Immunity protein 70, from Actinomycetes, presents a chemically mixed site. Aromatic and aliphatic side chains on its helices lie among charged groups, next to an acidic loop, so a binder has to cover a greasy surface while accommodating polar groups that would otherwise face water. The binder here is a nanobody of 124 residues. Every structure and every shift in binding described below is computed from modelled interfaces, not measured.

Target sequence: MSGGREQTVEEALDELRSEFGADDGSFLLQLRIDLTWDRAAFARLAAAMRVVCERYDRREAPDRWLVEGFRSIPSWVAGHTAHPSFPRPEPESYYVASLDRLRDLAACFLHGIK

Starting nanobody: QVQLQESGGGLVQAGGSLRLSCTTSGFTFGVYSISWFRQAPGEEREFVGAIQVLLGITDYADSVKGRFTISRDNAKNTFYLQMNSLKTEDTAVYYCAKRRPGGYFDRAEDYAYWGQGTQVTVSS

In silico complex, binder last:
């Protein structure tokens, strides 16, 4: 069997702690400091967000950092990369779809939060 | 090379206010998140609060929520801990610290860089 093991919720939370903490190598920090859209880092971020939105045990109230991270990241990425001088990734359809994906993932997670 | 330095500690009466500073230097990409911890004699270091300034994330221990506020200056090399309505239970050495990538925000063992600390003493 050659299929990869799916990321666990705890592995996804570990990735989101790094991302929402703006650690070195995070997608967020590369956008801010390097003005670089790292597609591999984006893919890791989006994958971790998906695992959490689909599999987080909502019987536990999520920590504030997690809720705030999901709420804030779509608008921050859109706003930061909207500047005319930012070198947005090509093709434009990839860029637009990526912003839509962040918004959808945030909505997915936040829907289950009271 | 990489350094965190606290300042602003001192003696203050209960009910008073004090502002601590954490100056950062030597970080290649700057510092966009910091946490404050404190340690009373004979006790383990206790999480006080954290800030991440890009997304605007803040978190505070329940014991200080509503009384303490973390912020960053416009020069982006100094963080502040504003402490209001101080109680004698707030007496401790206060540290600023920078989290290891992927570490928990409230676990001292997940912090890679620490300042030397500044003493806060709250008298009744």
């Amino acid at each position: 069997m050659s299929g990869g093991r799916e990321q666990t919720v705890e592995e996804a939370l570990d990735e989101l702690r790094s991302e929402f903490g703006a650690d070195d190598g995070s997608f967020l920090l590369q956008l801010r400091i390097d003005l670089t859209w790292d597609r591999a880092a984006f893919a890791r971020l989006a994958a971790a967000m998906r695992v959490v939105c689909e599999r987080y045990d909502r019987r536990e109230a999520p920590d504030r950092w997690l809720v705030e991270g999901f709420r804030s990241i779509p608008s921050w990425v859109a706003g930061h990369t909207a500047h005319p001088s930012f070198p947005r990734p090509e093709p434009e359809s990839y860029y637009v779809a990526s912003l839509d994906r962040l918004r959808d993932l945030a909505a997915c997670f936040l829907h289950g939060i009271k | 090379q990489v350094q965190l330095q606290e300042s602003g500690g001192g003696l203050v009466q209960a009910g008073g206010s004090l502002r601590l500073s954490c100056t950062t230097s030597g970080f290649t990409f700057g510092v966009y998140s910091i946490s404050w911890f404190r340690q009373a004699p004979g006790e383990e270091r206790e999480f006080v609060g954290a800030i991440q300034v890009l997304l605007g994330i803040t978190d505070y221990a329940d014991s200080v929520k509503g009384r303490f506020t973390i912020s960053r200056d416009n020069a982006k090399n100094t963080f502040y801990l504003q402490m209001n309505s101080l109680k004698t239970e707030d007496t401790a050495v206060y540290y600023c610290a920078k989290r290891r990538p992927g570490g928990y925000f409230d676990r001292a063992e997940d912090y890679a860089y620490w300042g030397q600390g500044t003493q806060v003493t709250v008298s009744s």

Numbering is sequential along each chain and follows no antibody scheme. At the start, the binder's CDR2 lies against target F20, L28 and W76, CDR1 touches target L29 and I33, and CDR3 meets target R17 and D23. Each step alters the parent, meaning the best design so far, and is judged against it.

Step 1 is L55->Y/P101->T. In CDR2, L55 rests against target F20, L28, S72, I73 and W76, while P101 in CDR3 touches target D23. The variant is predicted to bind less tightly than the parent and is dropped. T101 still meets D23, but Y55 loses F20 and I73, which suggests that the larger ring fits this hydrophobic patch less well than leucine.

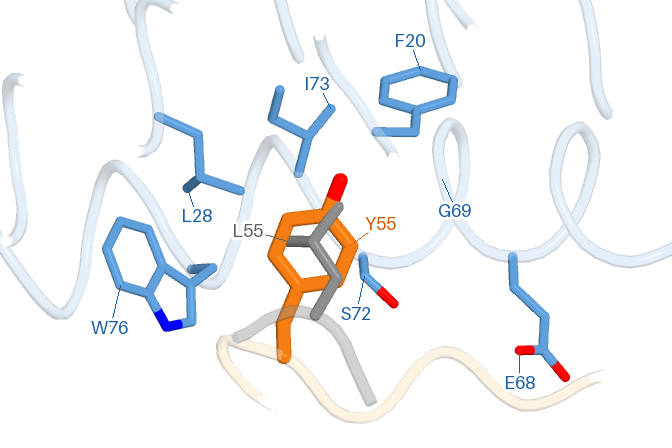
L55->Y, with the old side chain in gray, the new one in orange and target residues, including F20, L28, I73 and W76, in blue. Each close-up shows one of several predicted models, with close polar atoms joined by dashes; the discussion ignores those that don't recur across predictions.

Step 2 makes two CDR2 changes, L54->I/I57->K. L54 contacts target L28 and R32 and hydrogen-bonds through its backbone to target W76; I57 lies against target F20, W65, E68 and G69. With these changes, predicted binding falls sharply, and the parent stays. The variant cannot be placed reliably on the target, so there are no contacts to explain the loss.

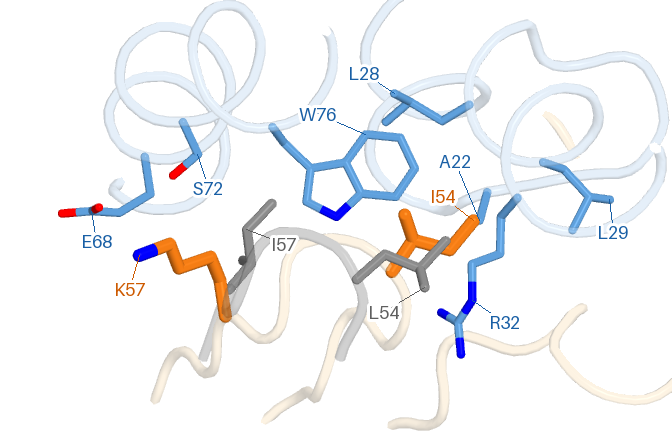
L54->I/I57->K near target L28, R32, E68 and W76.

Step 3 is Y32->A/L55->F. Y32 in CDR1 covers target L29 and I33, and L55 sits in the patch around target F20. The variant is expected to engage the target far less strongly than the parent and is discarded. No dependable bound arrangement emerges. Removing one ring could cost packing and adding another could crowd the patch, but neither effect is isolated.

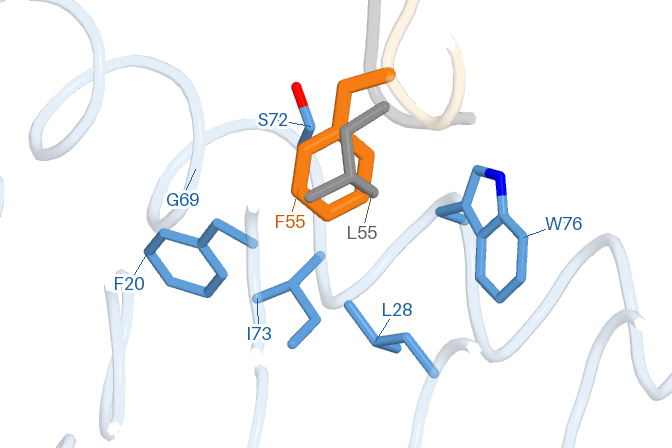
L55->F among target F20, L28, I73 and W76.

Step 4 is Q52->L/A112->D. Q52 in CDR2 hydrogen-bonds to the backbone of target F20 and touches F20, G21 and A22; A112 in CDR3 has no lasting target contact. This variant is predicted to bind more tightly and becomes the parent. L52 touches only F20, and D112 makes no steady contact. Nearby, binder V31 gains target L29 and I33 and binder L54 gains A22, while binder Y32, L55 and I57 shed some packing. Leucine against an aromatic ring may be worth more than the lost hydrogen bond, though an indirect effect of D112 is possible.

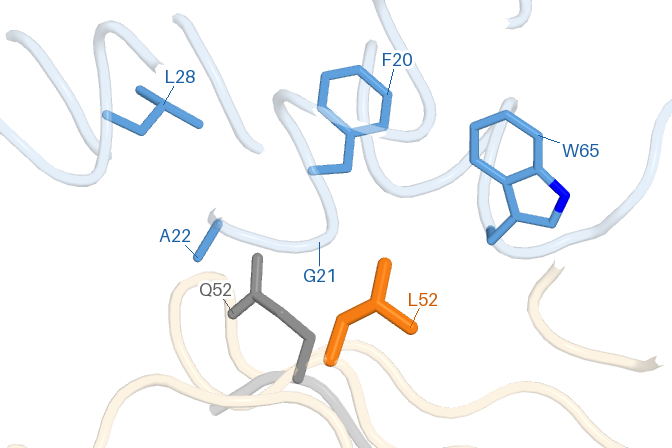
Q52->L beside target F20, G21 and A22.

Step 5 is L52->Q/Y104->G. L52 leans on target F20, and Y104 in CDR3 lies along target R17. If you make both changes, modelled binding goes down, so neither is kept. Q52 recovers its backbone hydrogen bond, the recent gains at binder V31 and L54 disappear, and G104 hardly reaches R17. Both the reversal and the missing side chain could contribute.

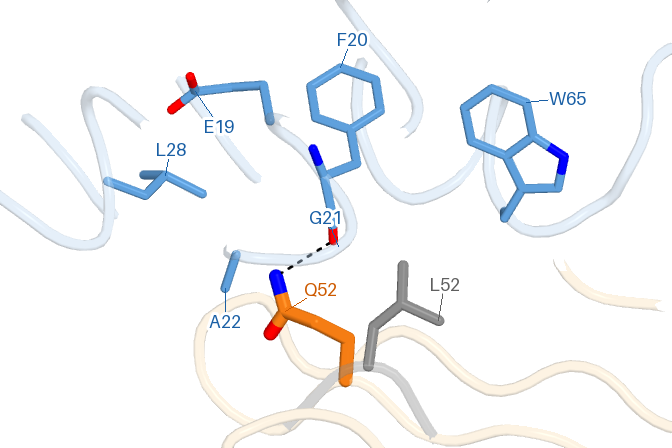
L52->Q beside target F20, G21 and A22.

Step 6 is I57->Q/P101->D. In this parent, I57 rests on target E68 and P101 only grazes target D23. The variant is computed to engage the target much less strongly and is set aside. Its position on the target is too uncertain to read contacts from. An aspartate near D23 might be repelled, and glutamine takes nonpolar surface away from CDR2.

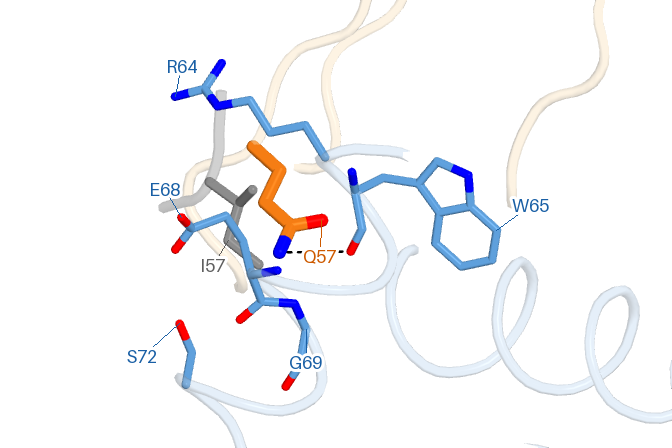
I57->Q near target R64, W65, E68 and G69.

Step 7 is the single change F105->L, at a CDR3 residue that contacts target R17, G21 and W65. The variant is predicted to bind less tightly than the parent, so F105 stays. Leucine retains only W65, and binder R99 loses a hydrogen bond to the G21 backbone. The ring probably spans a gap between R17 and W65 that leucine cannot.

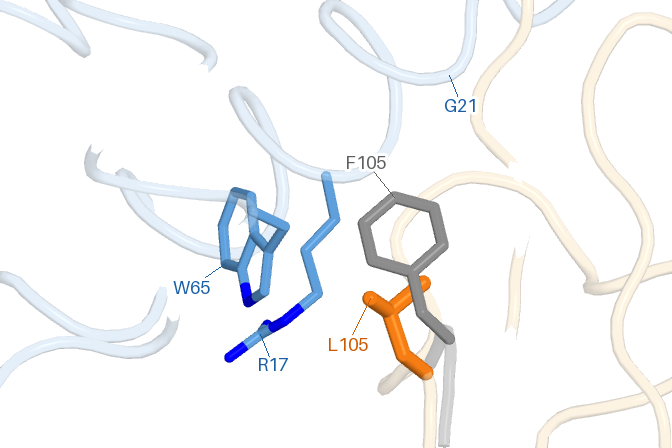
F105->L with target R17, G21 and W65.

Step 8 is I34->L/Y104->R. I34 in CDR1 has no persistent contact with the target, and Y104 lies against target R17. Predicted binding goes up, and both changes are carried forward. L34 likewise stays off the target, while R104 packs against R17 despite their like charges. Binder R99 moves its hydrogen bond from the backbone of target G21 to that of R17, binder L52 gains G21, and binder F29 meets target I33 as binder V31 withdraws. Arginines can stack their flat ends, which may make this pairing tolerable, but the gain cannot be assigned to either change alone.

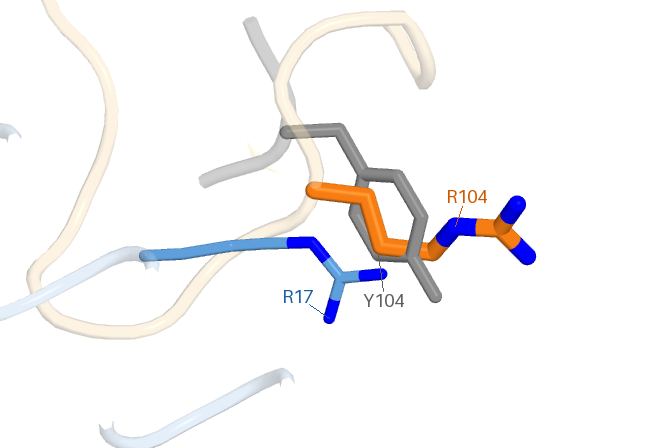
Y104->R next to target R17.

Step 9 is F29->S, in CDR1, where the phenylalanine touches target I33. The variant is expected to engage the target more strongly and becomes the parent. S29 hydrogen-bonds to target D24, and binder Y32 takes over the contact with I33. A small hydroxyl group seems to suit the acidic loop, and little packing is sacrificed when a neighbor can cover for the ring.

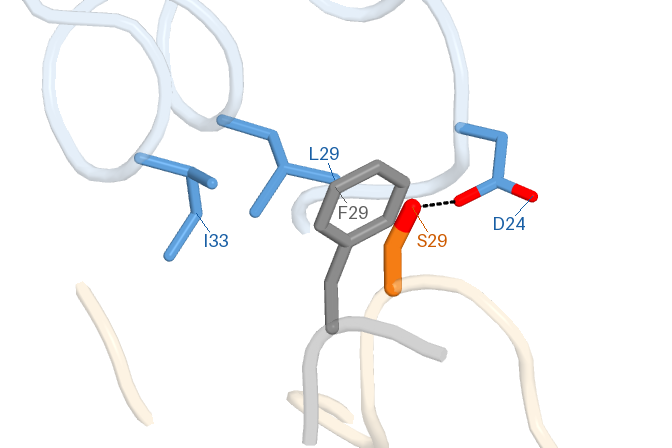
F29->S with target D24, L29 and I33.

Step 10 is R99->Q/R104->D, both in CDR3. R99 forms a salt bridge with target D23 and a hydrogen bond to the backbone of target R17, while R104 lies against R17. If you make this pair, computed binding drops steeply, so both arginines stay. Q99 scarcely reaches D23, and binder G102 loses its backbone hydrogen bond to that residue. D104 gains a salt bridge with R17 but sits near the like charge of target D14. The new ion pair apparently cannot repay that repulsion and the loosened hold on D23.

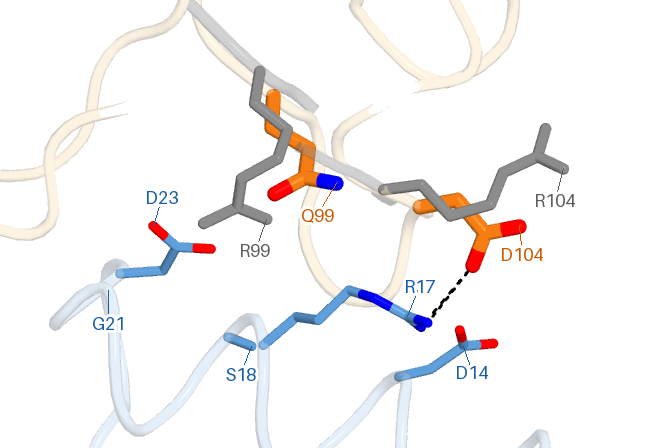
R99->Q/R104->D near target D14, R17 and D23.

Step 11 is L55->M/D59->V, both in CDR2. L55 contacts target F20, L28, S72 and W76, and D59 touches target R64. The variant is predicted to bind less tightly than the parent and is not kept. M55 holds the leucine's contacts and adds target I73, while V59 shifts to target W65. Binder T58 loses its backbone hydrogen bond to R64, and binder K98 its salt bridge with target D23. These polar losses may matter more than the methionine.

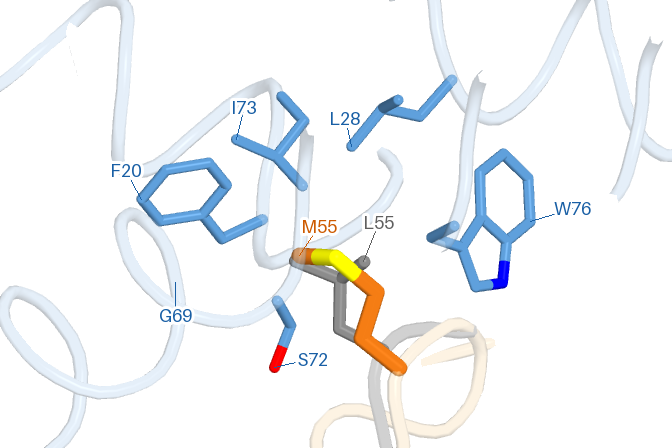
L55->M among target F20, L28, S72, I73 and W76.

Step 12 is R104->G/D112->Y. R104 rests on target R17, and D112 has no stable partner on the target. In the model, the variant engages the target far less strongly, and the parent stands. G104 only brushes R17, Y112 finds no steady contact, and the salt bridge from binder K98 to target D23 is lost. Glycine may both remove packing and loosen CDR3, although Y112 could also disturb that loop.

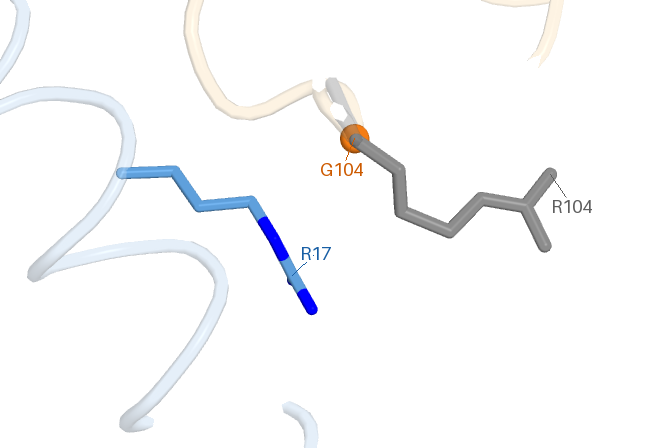
R104->G next to target R17.

Step 13 is S29->F/R104->G. S29 hydrogen-bonds to target D24, and R104 covers target R17. Predicted binding goes down by a wide margin, and neither change is retained. F29 has no lasting contact, G104 is almost clear of R17, and binder Y32 loses target L29 and I33. Undoing step 9 probably explains part of the loss, with glycine adding to it.

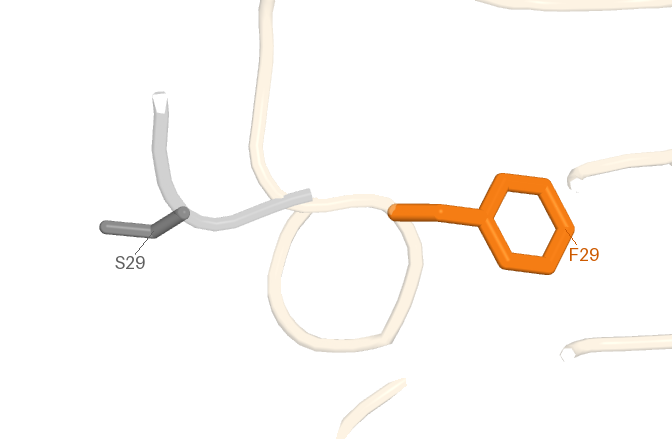
S29->F, with the old binder laid onto the new pose and no target residue close enough to be drawn.

Step 14 is I57->N alone, at the residue that rests on target E68. The variant is predicted to bind far less tightly than the parent, so isoleucine stays. N57 still touches E68, and the contacts do not explain the result. Taken with the lysine and glutamine variants, it suggests that this position needs nonpolar bulk, perhaps because a polar group there gives up water without adequate compensation.

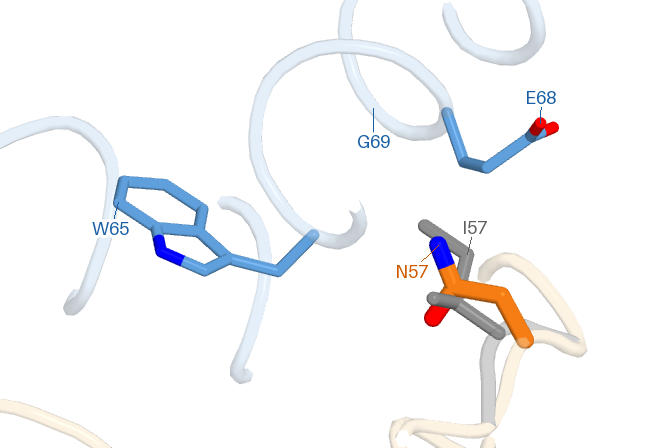
I57->N near target W65, E68 and G69.

Step 15 is T58->W/R104->D. T58 in CDR2 hydrogen-bonds through its backbone to target R64, and R104 packs against target R17. The variant is expected to engage the target much less strongly and is dropped. W58 keeps the backbone bond, and D104 again forms a salt bridge with R17. A long side chain lying along R17 may be more useful than a short one of opposite charge, though the tryptophan could carry its own cost.

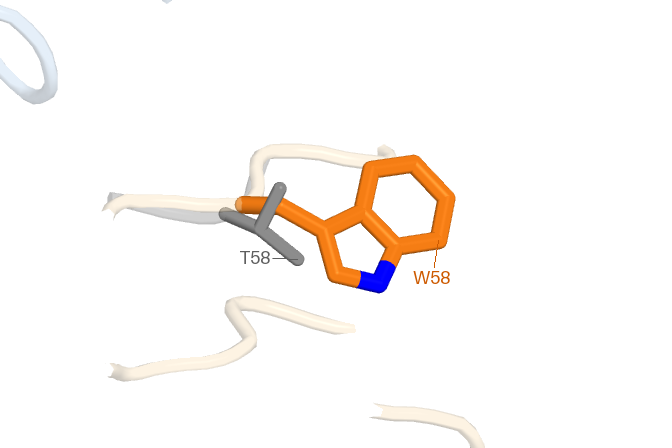
T58->W, with no target residue near enough to be drawn.

Step 16 is F105->Y, where the parent's ring contacts target R17 and W65. If you make this change, predicted binding stays about the same, and the parent is retained. Y105 keeps both contacts and adds a hydrogen bond to the R17 backbone. The ring appears to be what counts, with the new bond perhaps only repaying the cost of taking a hydroxyl out of water.

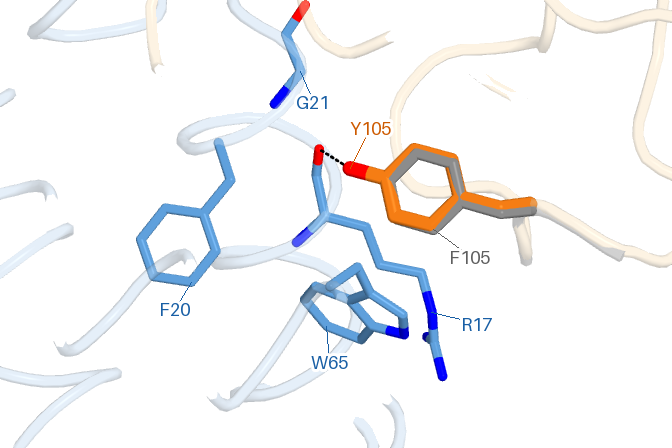
F105->Y with target R17, F20, G21 and W65.

Step 17 is L55->I/T58->W. L55 sits against target F20, L28, S72 and W76, and the T58 backbone bonds to target R64. The variant is computed to bind less tightly than the parent and is not kept. W58 preserves its bond, but I55 loses L28 and S72, binder L54 loses its packing with W76, and binder D59 leaves R64. Branching close to the backbone may fit this patch poorly, although the tryptophan's share is unknown.

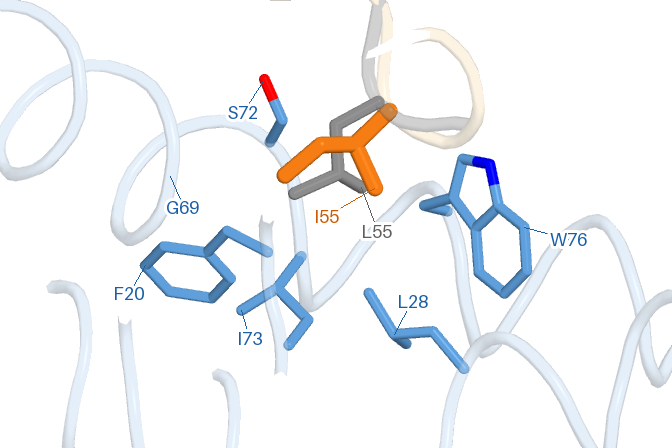
L55->I among target F20, L28, S72 and W76.

The best design is the one from step 9, which carries F29->S/I34->L/Q52->L/Y104->R/A112->D. It is predicted to bind far more tightly than the starting nanobody, and its interface is modelled with confidence.

Final sequence: QVQLQESGGGLVQAGGSLRLSCTTSGFTSGVYSLSWFRQAPGEEREFVGAILVLLGITDYADSVKGRFTISRDNAKNTFYLQMNSLKTEDTAVYYCAKRRPGGRFDRAEDYDYWGQGTQVTVSS

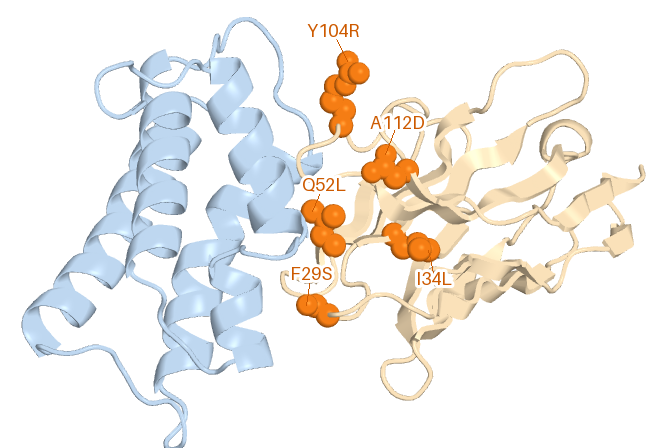
The whole final complex, with the target in pale blue, the binder in pale orange and the side chains that differ from the start as orange spheres.

The predictions favor an aliphatic CDR2, with binder L52, L54 and L55 covering the patch formed by target F20, L28 and W76, and binder I57 beside target E68. The case for I57 is clearest, since asparagine alone causes a large predicted loss and the other polar replacements also fare badly. Leucine is the safest choice at binder position 55, although tyrosine, phenylalanine, methionine and isoleucine are each tried only alongside another change. At the edge, the binder's T58 backbone and D59 hold target R64.

Around that core, the predictions favor polar partners for the acidic loop: binder S29 for target D24, and binder K98, R99 and the G102 backbone for target D23. They also favor keeping binder Y32 over target L29 and I33, an aromatic ring at binder position 105 between target R17 and W65, and a long side chain such as arginine at binder position 104. In the binder, they argue against polar residues at 57, phenylalanine at 29 and leucine at 105 and, on the evidence of paired changes, against losing R99 or placing glycine or aspartate at 104, even when that aspartate forms a salt bridge.